The target was a BLUF domain-containing protein from Methylobacteriaceae.

Target sequence: MLHMLIPVQRQGPALMIHQLVYYSRNTVPGGDRAMLTNMREILSVSQRNNSRDGITGFLIFDKTHFVQILEGDRAKVTETYTRIARDSRHSAAAIINVRDVEARLFPNWTMGGAMRTPEVQEVYLQHGFGGPLEPSRLKSEQIIRLALDLQAFEVSRRQGQRLAS

Starting minibinder sequence: MEELLYAVQFMDEEEFEELFDYFMDRAFSLLFETAFNPTPELKKKYEDMEKFVEEFEDRYEEAQALKEENQ

Modelled complex:
Amino acid sequence: MLHMLIPVQRQGPALMIHQLVYYSRNTVPGGDRAMLTNMREILSVSQRNNSRDGITGFLIFDKTHFVQILEGDRAKVTETYTRIARDSRHSAAAIINVRDVEARLFPNWTMGGAMRTPEVQEVYLQHGFGGPLEPSRLKSEQIIRLALDLQAFEVSRRQGQRLAS
Amino acid sequence: MEELLYAVQFMDEEEFEELFDYFMDRAFSLLFETAFNPTPELKKKYEDMEKFVEEFEDRYEEAQALKEENQ
Repeated sequence: MLHMLIPVQRQGPALMIHQLVYYSRNTVPGGDRAMLTNMREILSVSQRNNSRDGITGFLIFDKTHFVQILEGDRAKVTETYTRIARDSRHSAAAIINVRDVEARLFPNWTMGGAMRTPEVQEVYLQHGFGGPLEPSRLKSEQIIRLALDLQAFEVSRRQGQRLAS
Repeated sequence: MEELLYAVQFMDEEEFEELFDYFMDRAFSLLFETAFNPTPELKKKYEDMEKFVEEFEDRYEEAQALKEENQ
């Protein structure tokens, strides 16, 4: 007889995605070669852990810094950042922002910005970044907007390479 | 690349830095491309480049140490 409409799921706040934006400096002694080896190890560990834990995001590498956006379950993202911050291969890791979002902005773990070709440099210039990033002075909104455009550029570049064959 | 591994011991600092920067940029590009698309072909290209840049720098540094001893 009585059946109220069942809209309770419309109010469900429990499905929020935890988004953490952080940067770190590459201060590994030994110059560019040590930085290359360090980055290889970081990427290898991150890919395994992120795949296992359902973490997605975007990595920006700007020679002396990397900036990462992590998205996923709050407990898993927090655990992942804690592990990164304790790793002796990372230096000066610092959180720029943490927030909850309704949906992932970066549904896959991807990366960009590693080599500033003229096309990639144009993306940076559109966001006001003519020189190296200074992550300690950036707001997370600036980083997110840059990462979204870098992600779109990388997707278009990869699709162009596959179709050109 | 074998020729570059031989020639690097005779390079001056400016020439070495220019080529080393070029090859390191290539190595970073391959590292990130491989991380995004981990095919066996890209993994091998990265591994070969990593080994090359390591040897390239090592031979340069060895040669510079010998020059300083002889001066």

All structures and binding outcomes described here were predicted by computation rather than measured.

## Design 1: F28A and E50R

The first design made two replacements in the starting binder, which served as the incumbent, or best design so far. F28, in the binder's second helix, lay against target M35, L36 and F61, while E50, in its third helix, formed a salt bridge with target R40. All told, the F28A/E50R variant was predicted to bind the target about as well as the incumbent, and neither replacement was kept.

A28 touched target M39 and M115, and R50 brought a positive charge close to that of R40. Shrinking a hydrophobic side chain and reversing a paired charge would ordinarily be costly, so these contacts did not explain the even result.

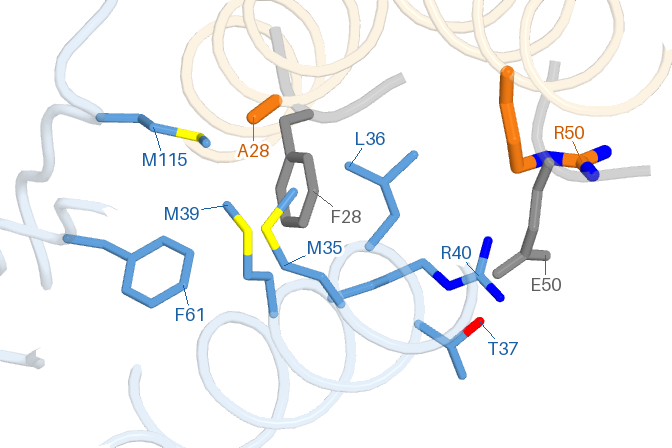
F28A and E50R near target M35, L36, M39, R40 and F61, with old side chains in gray, new ones in orange and target residues in blue. The close-ups each come from a single predicted structure, whose polar contacts are dashed; the text follows the consensus of the predictions, so the two can differ.

## Design 2: D21E

D21, in the second helix, sat near the like charge of target D32. The predicted outcome of D21E for engagement of the target was essentially no change, and the incumbent stayed. E21 made no lasting contact with the target, which suggested that the original repulsion had mattered little.

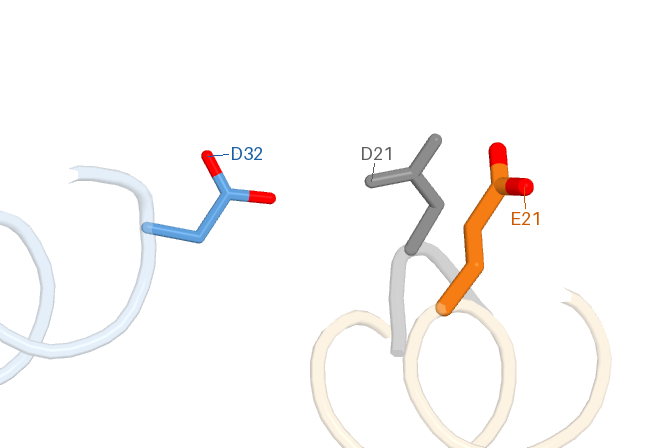
D21E beside target D32.

## Design 3: D25H

One helical turn along, D25 formed a salt bridge with target K63 and rested against M115. With D25H, the incumbent was predicted to be roughly matched as a binder, so the aspartate remained. H25 only grazed target T117. The salt bridge thus appeared dispensable, perhaps because water competes well for exposed charges.

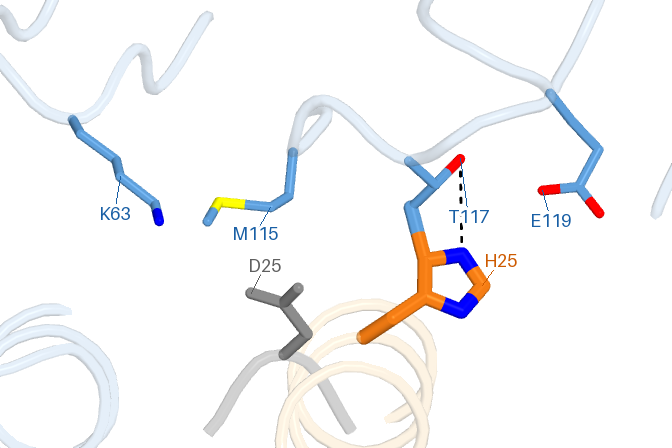
D25H near target K63, M115, T117 and E119.

## Design 4: E54F

E54, in the third helix, lay against target R33 and shared a backbone hydrogen bond with it. Computed binding strength for the E54F variant was far higher than for the incumbent, and this design took its place.

F54 preserved both interactions and also reached target L36. Elsewhere, binder F28 met target K63 and binder F32 met target L59. An aromatic ring can cover both a leucine and the hydrocarbon stem of an arginine, so the gain probably came from burying more nonpolar surface. Binder E57 and D58 were already placed to pair with the charge of R33.

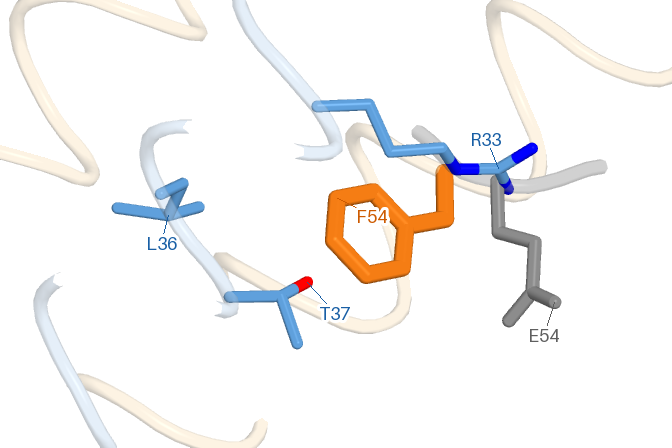
E54F beside target R33, L36 and T37.

## Design 5: F28A

F28A was next made alone, in the incumbent carrying F54, where the ring of F28 contacted target M35, L36, F61, K63 and M115. Predicted binding after F28A was weaker, and the replacement was dropped.

Of those neighbors, A28 retained only M115. A methyl group probably left this hydrophobic hollow underfilled. Design 1 had tolerated the same replacement, but alongside R50 and without F54, so its cost seemed to depend on context.

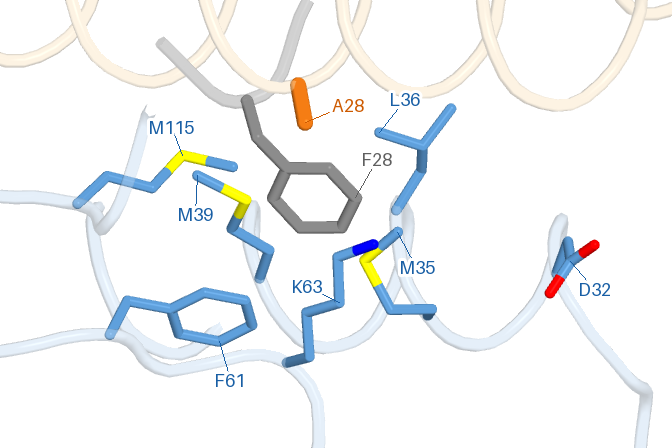
F28A among target M35, L36, M39, F61, K63 and M115.

## Design 6: E50Y

This design replaced E50, the salt-bridge partner of target R40, with tyrosine. All told, the E50Y variant was predicted to bind the target much more weakly, and E50 was retained.

Y50 lay against target L36 and R40 and hydrogen-bonded to T37, while binder F32 lost touch with target L59 and G113. The missing salt bridge was an incomplete explanation, since design 1 had lacked it too. The rigid ring may also have disturbed how the binder sat, at a cost its new contacts could not repay.

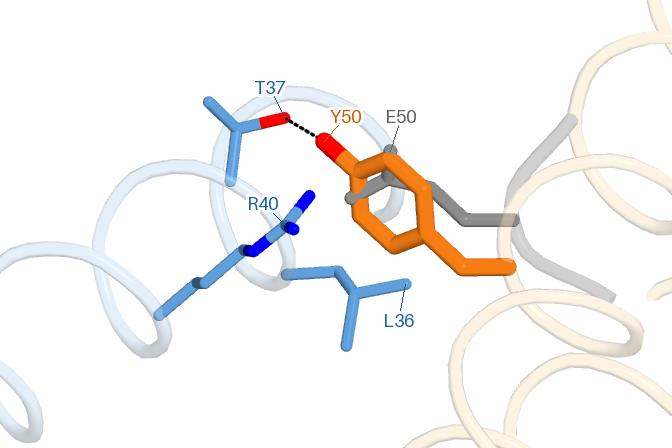
E50Y beside target L36, T37 and R40.

## Design 7: D58I

D58, one turn beyond F54 in the third helix, formed a salt bridge with target R33. The predicted outcome of D58I for engagement of the target was a loss, so the incumbent stood. I58 merely brushed R33. Isoleucine could not pair with the arginine's charge and apparently buried too little surface to compensate.

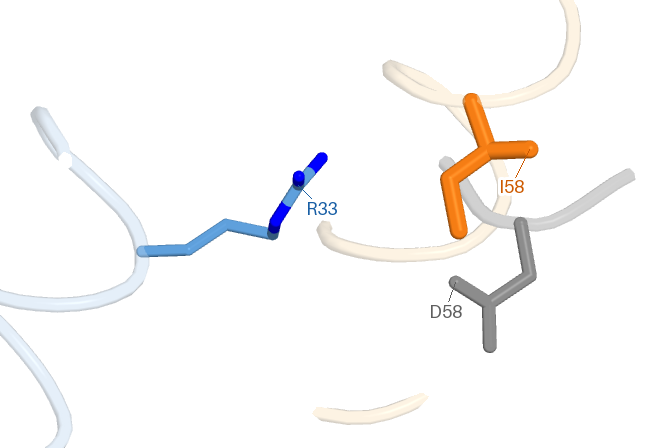
D58I beside target R33.

## Design 8: D58L

Leucine was then tried in place of the same R33-paired aspartate. Had D58L been adopted, the prediction was that it would have given up a better binder, and so D58 stayed. L58 had no persistent contact with the target. Two differently branched hydrophobic residues had fared alike, pointing to the lost charge as the likely cause.

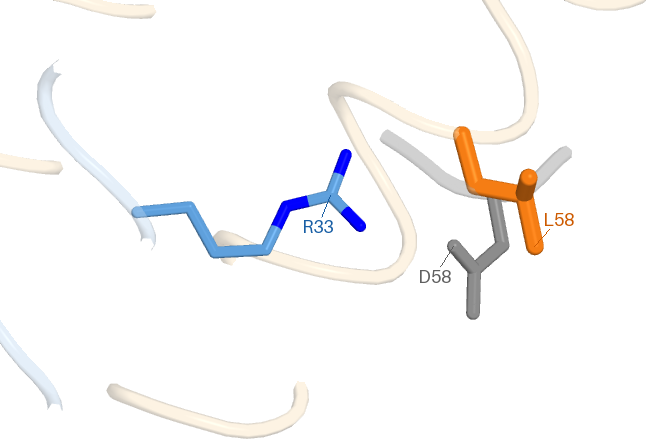
D58L near target R33.

## Design 9: L31E

L31, in the second helix, nestled against target M39, R40 and L43. Computed binding strength for the L31E variant was far lower than for the incumbent, which was kept.

E31 touched target L36, M39 and R40 and hydrogen-bonded to the backbone of R40, but it lost L43 and formed no salt bridge. Despite the nearby arginine, the site was largely nonpolar, and stripping water from a carboxylate there probably cost more than the hydrogen bond returned.

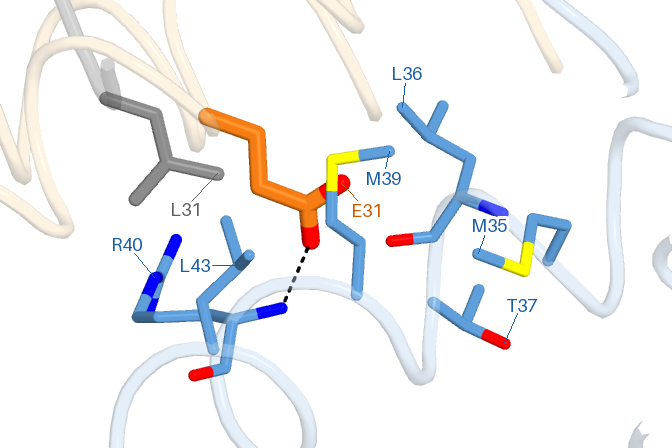
L31E among target L36, M39, R40 and L43.

## Design 10: A27R

A27, one turn before L31, sat against target L36. Predicted binding after A27R was much weaker, and the alanine was retained. The variant could not be placed reliably on the target, so no new contacts could be assigned. Plausibly, a long, charged side chain had no room where a methyl group had fitted.

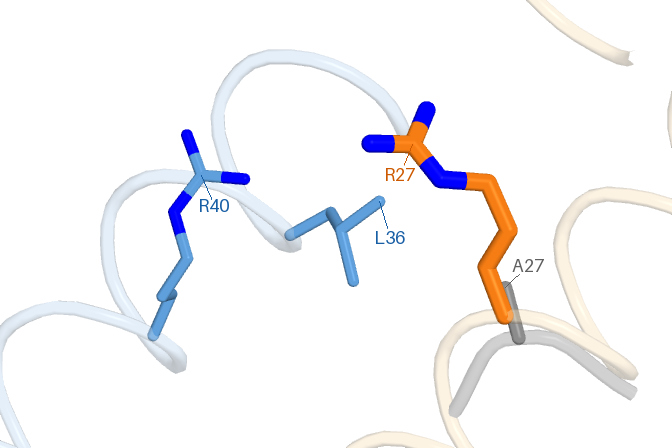
A27R near target L36 and R40.

## Design 11: D21E and Y46H

Two replacements were combined here. D21 lay near target D32, and Y46, in the third helix, leaned on target R40. All told, the D21E/Y46H variant was predicted to bind the target more weakly, and neither replacement was carried forward.

E21 again found no stable partner, and H46 only skimmed target L36 and R40. Because D21E alone had been neutral in the starting binder, the smaller, more polar ring at 46 was the likelier cause, although Y46H was never tested separately.

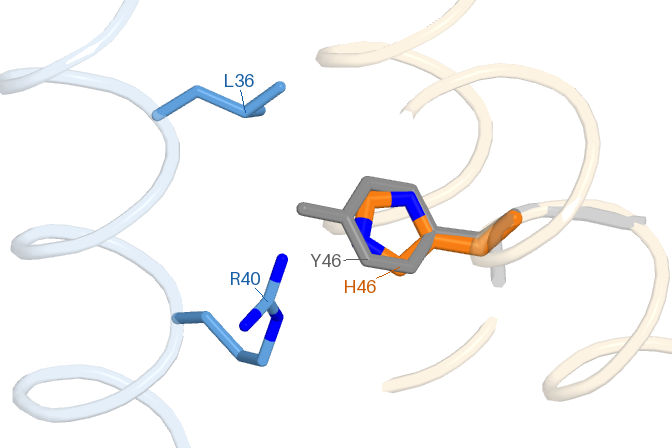
Y46H beside target L36 and R40.

## Design 12: M24I and F36M

Both replacements fell in the second helix. M24 touched target D32 and L36, while F36, at the helix's end, met target F58, W109, G113 and E154. The predicted outcome of M24I with F36M for engagement of the target was an improvement, and the pair entered the incumbent.

I24 kept the same neighbors, and M36 settled against target W109, G112 and E154. Flexible methionine may have followed this surface better than a ring, or isoleucine may have fitted more compactly against L36. Neither replacement could be credited alone.

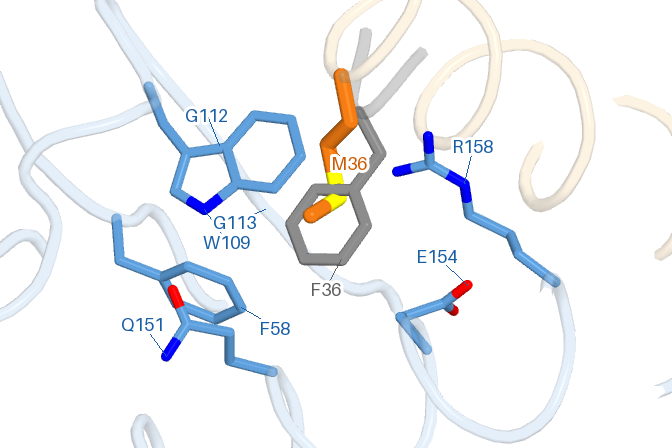
F36M among target F58, W109, G112, G113 and E154.

## Design 13: M36W

The newly installed M36, in contact with target W109, G112 and E154, was replaced by tryptophan. With M36W, the incumbent was predicted to remain the better binder, and methionine stayed.

W36 touched target W109, E154 and R158 and hydrogen-bonded to the backbone of G113, but no longer met G112. The contacts gave no clear reason for the loss, though the large, rigid indole may have fitted less closely.

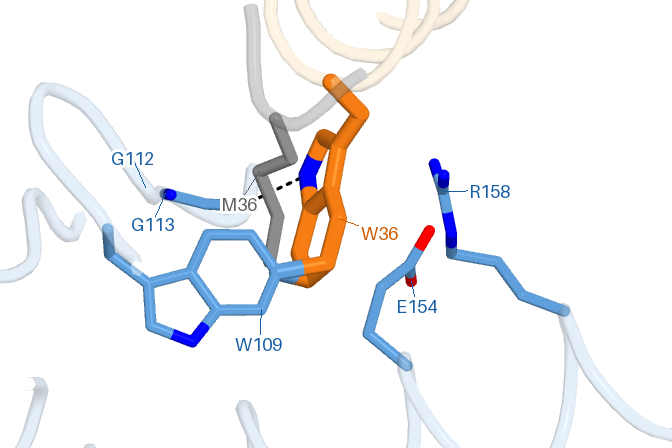
M36W among target W109, G112, G113, E154 and R158.

## Design 14: F28I

By this stage F28 was surrounded by target M35, L36, M39, F61 and M115. Computed binding strength for the F28I variant was higher than for the incumbent, and it became the new incumbent.

I28 kept all of these neighbors. In addition, binder D21 formed a salt bridge with target K63, and binder F32 regained contact with target F61. Isoleucine probably filled the hollow, as alanine could not, while leaving more room than phenylalanine for adjacent residues to settle.

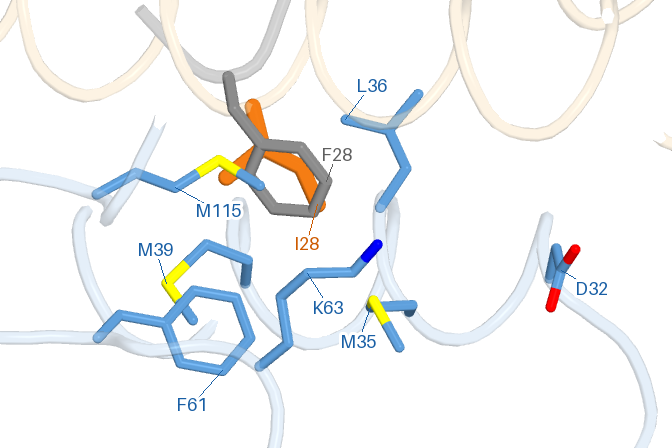
F28I among target M35, L36, M39, F61 and M115.

## Design 15: F32I and L42H

F32, in the second helix, occupied a broad pocket formed by target M39, L43, L59, F61, G113, A114 and M115. L42, in the third helix, scarcely reached target Q161. Predicted binding after F32I and L42H was much weaker, and both were discarded.

I32 touched only M39, H42 had no consistent target contact, and the salt bridges from binder D25 to target K63 and from binder R26 to target E119 disappeared. Emptying the pocket was the likeliest cause, but a contribution from L42H could not be excluded.

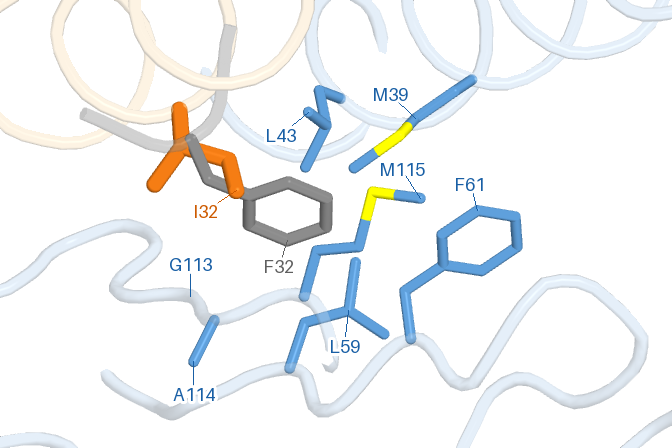
F32I among target M39, L43, L59, F61, G113, A114 and M115.

## Design 16: N37Q

N37, in the loop after the second helix, rested against target R158. All told, the N37Q variant was predicted to bind the target about equally well, and the incumbent was unchanged. Q37 kept the R158 contact, suggesting that either amide suited this polar edge.

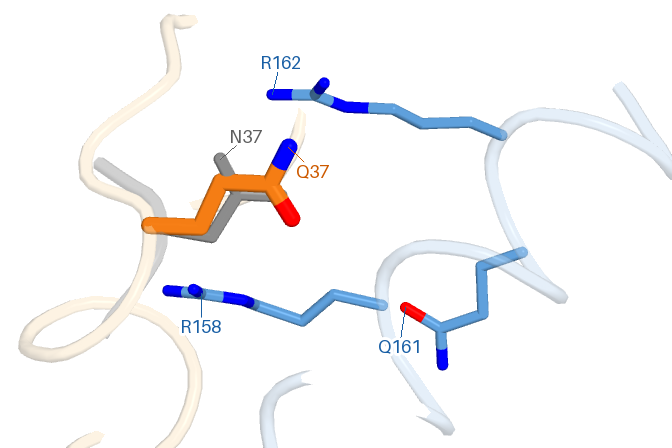
N37Q near target R158, Q161 and R162.

## The final design and the target's preferences

The best design overall was design 14, which carried M24I, F28I, F36M and E54F. Its interface was modelled with confidence, and it was predicted to bind far better than the starting binder.

Final sequence: MEELLYAVQFMDEEEFEELFDYFIDRAISLLFETAMNPTPELKKKYEDMEKFVFEFEDRYEEAQALKEENQ

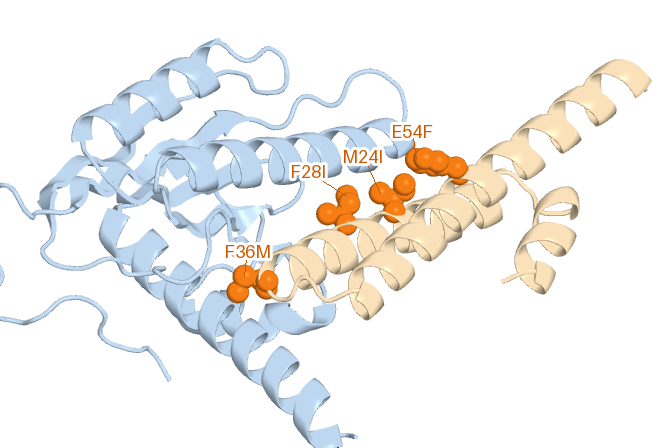
The whole final complex, with the target in pale blue, the binder in pale orange and side chains that differ from the start as orange spheres.

The predictions favored a nonpolar face on the binder's second helix, with each side chain sized to its site. This meant a small residue at 27 against target L36, isoleucine at 28 among target M35, M39 and F61, leucine at 31 against target M39 and L43, and probably an aromatic ring at 32 reaching target L59 and F61. I24 and M36, the latter beside target W109, were favored as a pair.

On the third helix, the predictions favored phenylalanine at 54 against target R33, with an acidic residue at 58 to pair with that arginine. They also supported keeping E50 opposite target R40 and, less certainly, Y46. Binder positions 21, 25 and 37 tolerated the replacements tried singly there.

The changes to avoid, by these predictions, were the charged residues tried at 27 and 31, alanine at 28 once F54 was present, tryptophan at 36, tyrosine at 50 and hydrophobic residues in place of D58.